A cysteine on a beta strand, flanked by arginines and lying next to a highly charged helix, marks this site on bacterial S-adenosylmethionine decarboxylase proenzyme. A 93-residue minibinder meets it mainly through its third helix. All structures and binding effects described here are computed, and none has been measured.

Target sequence: MFKTFGQHYLVEYIGCEADRIAFVGPVREALLRAAEESRATILETFFHQFEPKGVSGMLFIAESHFSIHTWPEDGYAAFDVLTCGRMEPEKAVESLRKSLGARDVRCRVVSRGYGPEGGSA

Starting binder sequence: GVREKIKEILRILESSEGNLDKLREKMENIKEDFKSWVEELVKEFDEESQSRLTYLRIRFYSAADEYIEGDEKEQKEILKELIDIVKEVLSFQ

This is the structural model for those sequences.
């Protein structure tokens, strides 16, 4: 039997300001701020600039990861944070809302792993 | 049920505009209660509604912390936002 406990936050940022999500610079700054405000420990960062606009980014954190993908033409960003540790992922969610200028946010939280020992199923 | 408990939080918030310091002392309990009650409430709704309610729960908790740490001007603005959040949660049928 094995058990892995983690929370995976799957977040839709809707109505973002397009110029805040179009290029690596602003998106990188937003993601690093979210990591700081959520007390995540950053290990590695990777960002890719799509042409003509759009960004994919990832932070490997000690607690697992952040990732973001943006569609400036739709004002949309998809963010996820997987954590099994002592960071505060919901502060990252709020930090990004402010940084990206999202007008609406939708969020799902999924428990990760399976625990035959503790679960009823 | 939990909807009635959330309505009571709304009443507390609405009655606190004249006494921000007293609300501050209650806010630790309010943020934890709201979190717990919305976590139960979401189970009654479809996936689309759950995703908005989950975000409203997150926003409330964050704003409650800002209220606890804020000065009087910030608390007044944040209280208005907290009330709006609870009203939106209660608007889900």
């Amino acid at each position: 039997m094995f058990k892995t406990f983690g929370q995976h936050y799957l977040v839709e940022y809707i109505g973002c300001e397009a110029d805040r999500i179009a290029f690596v610079g602003p998106v990188r700054e937003a993601l690093l701020r979210a990591a700081e405000e959520s007390r995540a420990t950053i290990l590695e960062t990777f960002f890719h600039q799509f042409e003509p606009k759009g960004v994919s980014g990832m932070l490997f954190i000690a607690e697992s990861h952040f990732s973001i993908h943006t569609w400036p033409e739709d004002g949309y960003a998809a963010f996820d944070v997987l954590t099994c540790g002592r960071m505060e992922p919901e502060k990252a969610v709020e930090s990004l809302r402010k940084s990206l200028g999202a007008r609406d946010v939708r969020c799902r939280v999924v428990s990760r792993g399976y625990g035959p020992e503790g679960g009823s199923a | 049920g939990v909807r009635e408990k959330i309505k009571e939080i709304l009443r507390i918030l609405e009655s606190s505009e004249g006494n921000l310091d007293k609300l501050r002392e209650k806010m630790e309990n309010i943020k934890e209660d709201f979190k717990s009650w919305v976590e139960e409430l979401v189970k009654e709704f479809d996936e689309e509604s759950q995703s908005r309610l989950t975000y409203l729960r997150i926003r409330f908790y964050s704003a409650a912390d800002e209220y606890i740490e804020g000065d009087e001007k910030e608390q007044k603005e944040i209280l208005k936002e907290l009330i709006d959040i609870v009203k939106e949660v209660l608007s889900f049928q």

Swaps are made in the binder, and each design is compared with the parent sequence, the best one up to that point.

The first design, S51K/R57H, replaces Ser51, which rests on target Arg106 and shares a backbone hydrogen bond with target Cys107, and Arg57, which pairs with target Glu90. Predicted binding is weaker than for the parent. Lys51 keeps the backbone bond and reaches target Arg108, while His57 finds no stable partner. The lost salt bridge or a lysine between arginines could be responsible.

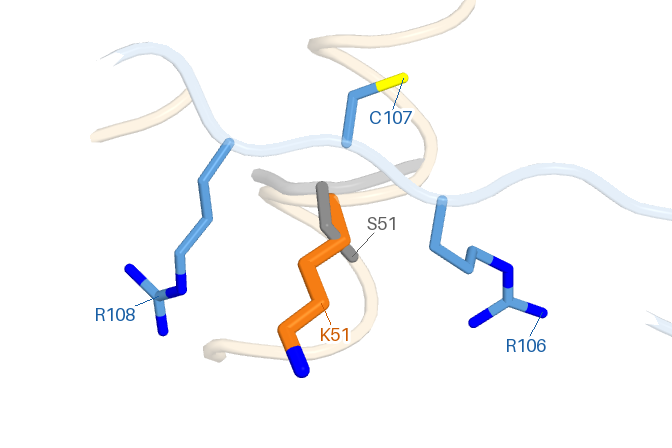
S51K beside target Arg106, Cys107 and Arg108, with the old side chain gray, the new one orange and target residues blue. Here and below, any dashes link polar atoms that lie close in one sampled model; the description keeps to bonds found in a majority of the models.

In I58V/E66D, the outgoing Ile58 lies against target Glu90 and Cys107, and Glu66 pairs with target Lys98. The change is predicted to help binding, and this becomes the parent sequence. Val58 touches target Glu90 and Val93, and Asp66 pairs with target Lys91. Binder Lys35 now bridges to target Glu90, and Arg57 hydrogen-bonds to target Tyr9. The shorter side chains may seat the helix better, though their contributions cannot be separated.

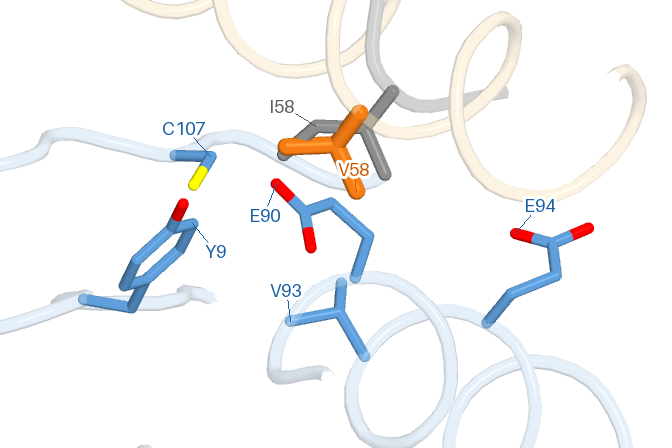
I58V with target Tyr9, Glu90, Val93, Glu94 and Cys107.

Y55V removes a tyrosine that covers target Val93 and Val105 and hydrogen-bonds to target Glu94 and Arg97. Modelled engagement is reduced. Val55 contacts only the target strand, from Val105 to Cys107, and Ser51 loses its backbone-to-backbone bond. Valine is probably too short to reach the target helix and has no hydroxyl to offer it.

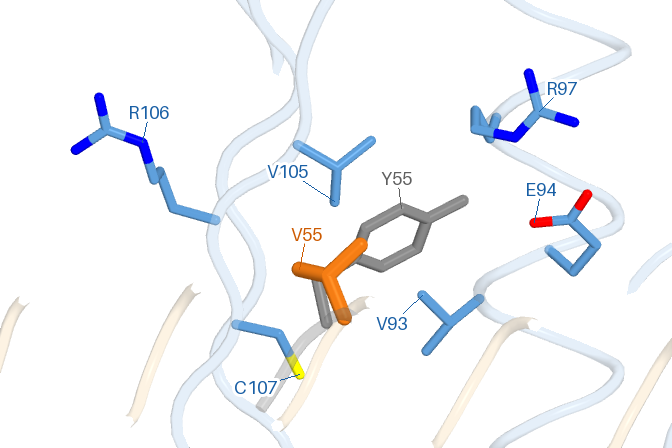
Y55V with target Val93, Glu94, Arg97 and Val105 to Cys107.

T54V/Y55D replaces the same tyrosine along with Thr54, which sits on target Cys107. The target is predicted to be engaged far less well, and the binder shifts position. Val54 still touches the cysteine, but Asp55 retains only target Val105. A carboxylate near nonpolar valines is a plausible cause, although the threonine swap may contribute.

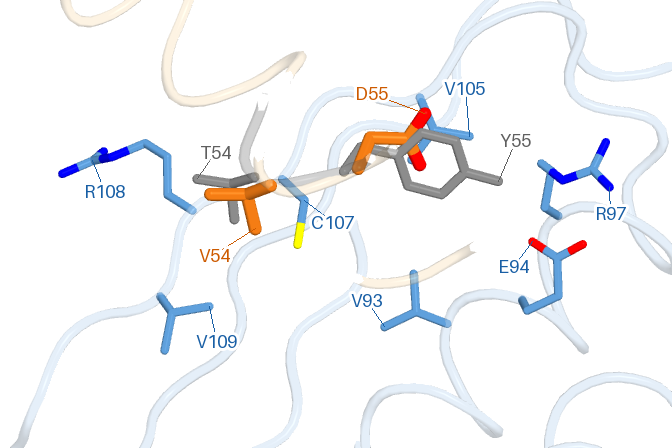
T54V/Y55D with target Val93, Glu94, Arg97, Val105 and Cys107 to Val109.

E47M/Q50F alters Glu47, which has no lasting target contact in the parent, and Gln50, which grazes target Cys107. These swaps severely impair predicted binding. No reliable placement of the binder emerges, and the sparse original contacts do not explain why.

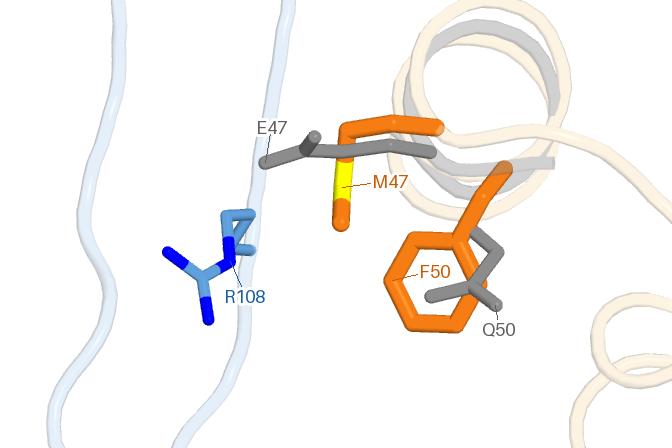
E47M/Q50F near target Arg108.

Q50E/Y55Q changes the glutamine near target Cys107 and the tyrosine spanning the target's strand and helix. The model suggests much lower affinity. Glu50 just brushes target Val109, Gln55 keeps only target Val105, and Ser51 loses its backbone-to-backbone bond. Glutamine can form hydrogen bonds, but apparently does not reproduce the ring's reach and packing.

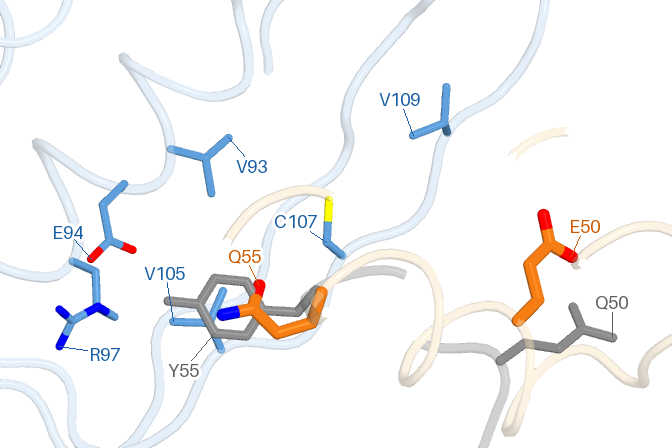
Q50E/Y55Q with target Val93, Glu94, Arg97, Val105, Cys107 and Val109.

S62A trims a serine resting against target Glu94. Predicted binding strength is about level with the parent, which is retained. Ala62 touches target Glu90, Lys91 and Glu94, suggesting that the hydroxyl is dispensable.

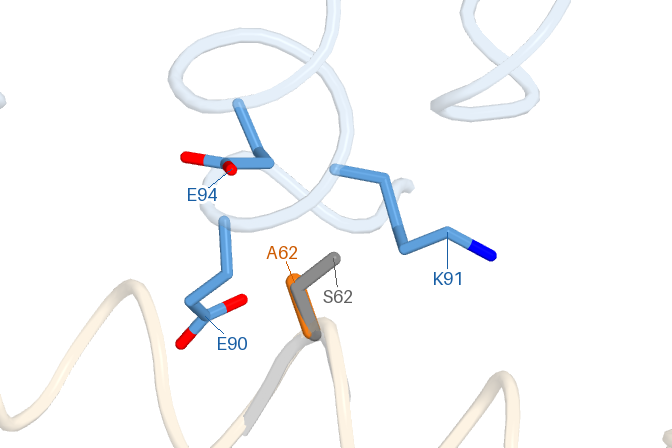
S62A with target Glu90, Lys91 and Glu94.

Q50K/S51F replaces the two residues beside target Cys107, including the serine that leans on target Arg106. The change is expected to hurt binding. Phe51 lies against target Arg106 and Arg108 with the backbone bond intact, and Lys50 skims target Ala121. Binder Lys35 and Arg57 lose their links to target Glu90 and Tyr9. Bulk at position 51 may be unwelcome, but neither larger residue is tested alone.

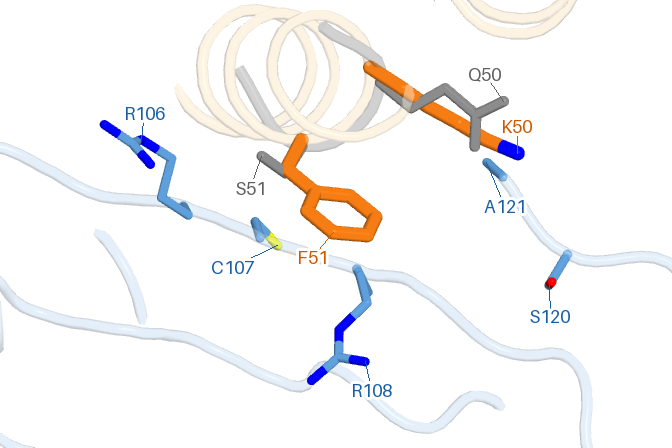
Q50K/S51F with target Arg106 to Arg108, Ser120 and Ala121.

Y55E puts an acid in place of the ring that contacts target Val93, Glu94, Arg97 and Val105. Computed engagement is greatly reduced, with no dependable binding geometry. Glutamate presumably sacrifices nonpolar packing while bringing negative charge toward target Glu94.

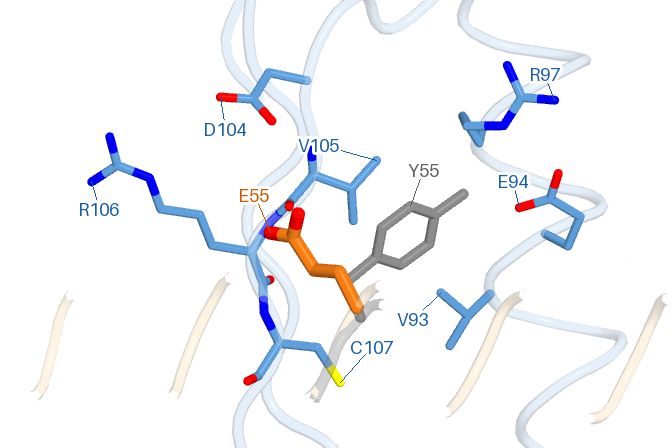
Y55E laid onto the parent's pose, with target Val93, Glu94, Arg97 and Asp104 to Cys107.

In E48Y/Y61R, the original Glu48 forms a salt bridge with target Arg106, and Tyr61 lies on target Glu90. The target is modelled as engaged about as well as before, so the parent stays. Tyr48 rests on that arginine, and Arg61 adds a salt bridge to target Glu90. This may offset the lost polar contacts of binder Lys35 and Arg57.

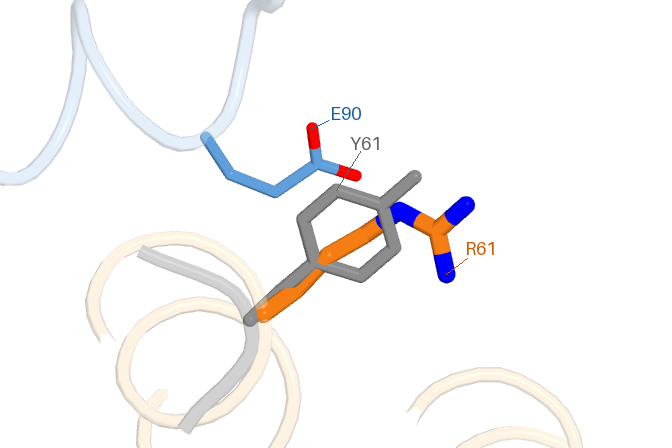
Y61R with target Glu90.

R52H/Y61K replaces that same Tyr61 and also Arg52, which pairs with target Asp104 but sits near the like-charged target Arg106. The swaps have little effect on predicted binding and are not kept. His52 contacts target Arg106, and Lys61 pairs with target Glu90. Binder Lys35 and Arg57 again lose their partners, so gains and losses may cancel.

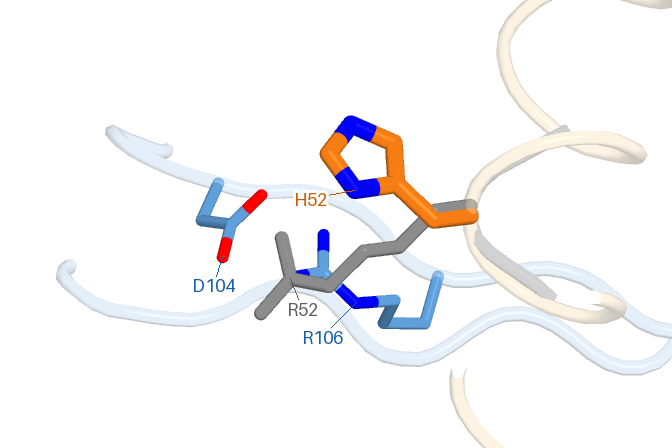
R52H with target Asp104 and Arg106.

Y55W/R57I exchanges the tyrosine bonded to target Glu94 and Arg97 and the arginine bonded to target Tyr9. The model puts affinity far below the parent's. Trp55 lies on target Arg97 and Val105 without the tyrosine's hydrogen bonds, Ile57 makes no persistent contact, and Ser51 loses its backbone-to-backbone bond. An aromatic ring alone may be insufficient, though either swap could carry the penalty.

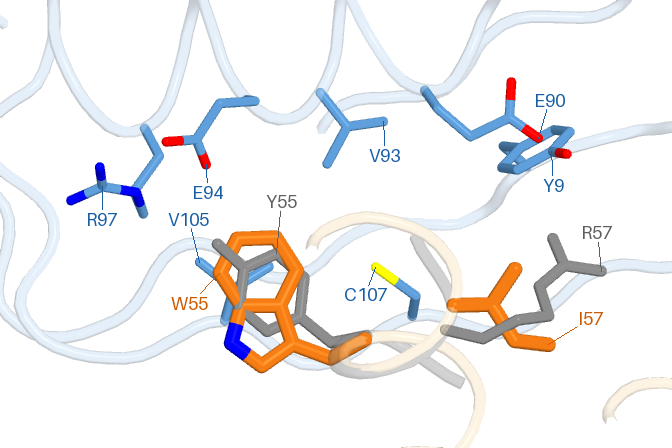
Y55W/R57I with target Tyr9, Glu90, Val93, Glu94, Arg97, Val105 and Cys107.

R52Q neutralizes the arginine between target Asp104 and Arg106. Predicted binding strength is roughly unchanged, and the parent stands. Gln52 settles against target Arg106. Losing an attraction and a repulsion together probably leaves little net effect.

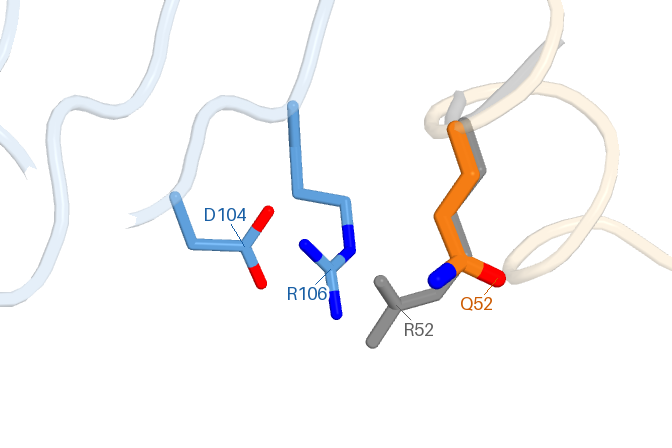
R52Q with target Asp104 and Arg106.

E48F/S62K replaces the glutamate paired with target Arg106 and the serine against target Glu94. The change is predicted to hurt binding badly. Phe48 rests on the arginine, while Lys62 presses against target Lys91 and Glu94 and approaches target Lys98. Binder Asp66 loses its salt bridge to target Lys91. Since an earlier design tolerates a ring at position 48, crowding of positive charges by Lys62 is the likelier cause.

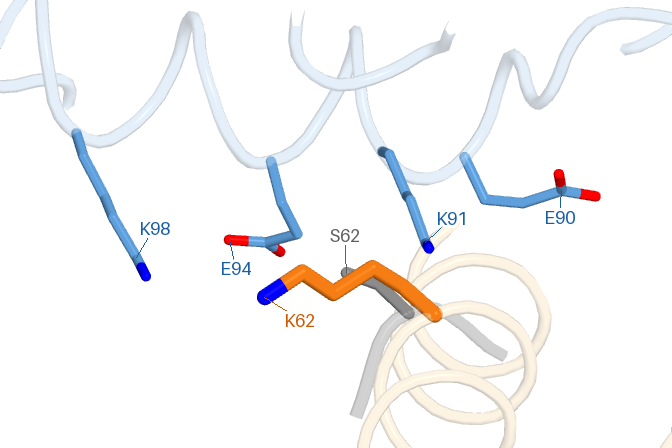
S62K with target Glu90, Lys91, Glu94 and Lys98.

D65S removes an aspartate lying close to the like-charged target Glu88. Modelled engagement improves, and this design becomes the parent sequence. Ser65 makes only glancing contact with target Glu88 and Lys91, so the benefit probably comes from relieving repulsion.

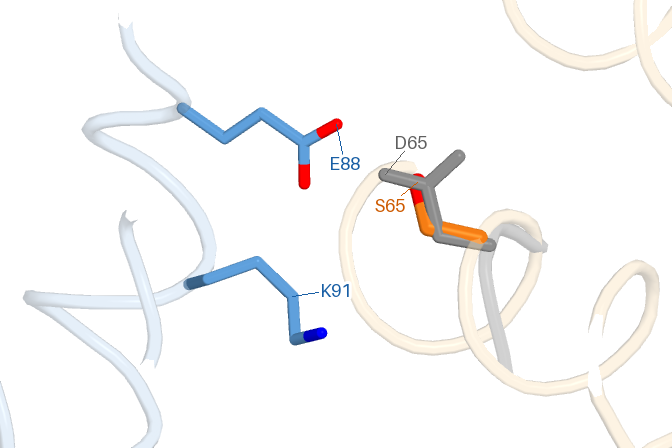
D65S with target Glu88 and Lys91.

Y55E is next introduced into this parent, where Tyr55 still covers target Val93 and Val105 and bonds to target Glu94 and Arg97. The target is predicted to be engaged far worse, again without a trustworthy pose. Ser65 apparently cannot compensate for losing the tyrosine.

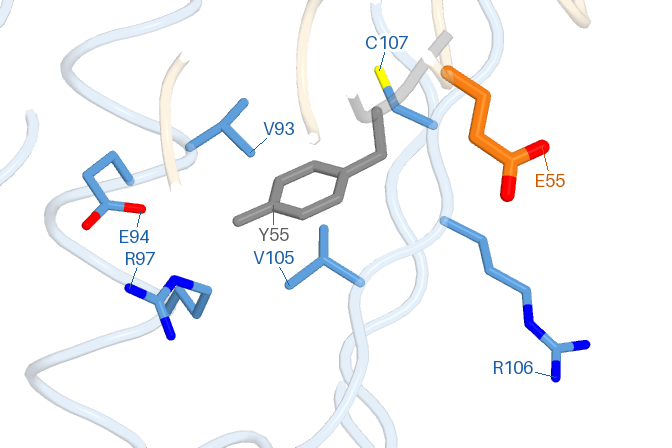
Y55E with target Val93, Glu94, Arg97 and Val105 to Cys107.

The best design overall carries I58V/D65S/E66D. It is predicted to bind far better than the starting sequence, with a confidently modelled interface.

Final binder sequence: GVREKIKEILRILESSEGNLDKLREKMENIKEDFKSWVEELVKEFDEESQSRLTYLRVRFYSAASDYIEGDEKEQKEILKELIDIVKEVLSFQ

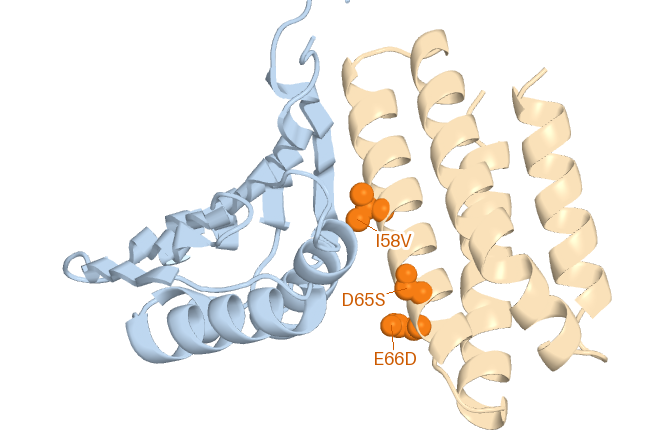
The whole final complex, with the target pale blue, the binder pale orange and side chains that differ from the start as orange spheres.

Above all, the predictions favor tyrosine at binder position 55, with its ring on target Val93 and Val105 and hydrogen bonds to target Glu94 and Arg97. Every design replacing it fares worse, and those with acids far worse. Along the target strand, they favor keeping the small Ser51, backbone-bonded to target Cys107, and Thr54 beside it. Along the target helix, they favor the pairing of compact Val58 with Asp66, which bridges to target Lys91, supported by Lys35 at target Glu90 and Arg57 at target Tyr9.

Position 62 appears best kept small and position 65 uncharged, whereas positions 48, 52 and 61 tolerate some variety. The predictions argue against an acid near target Glu88 and, less conclusively, against a lysine near target Lys91 and Lys98, bulk at position 51, or making positions 47 and 50 hydrophobic together.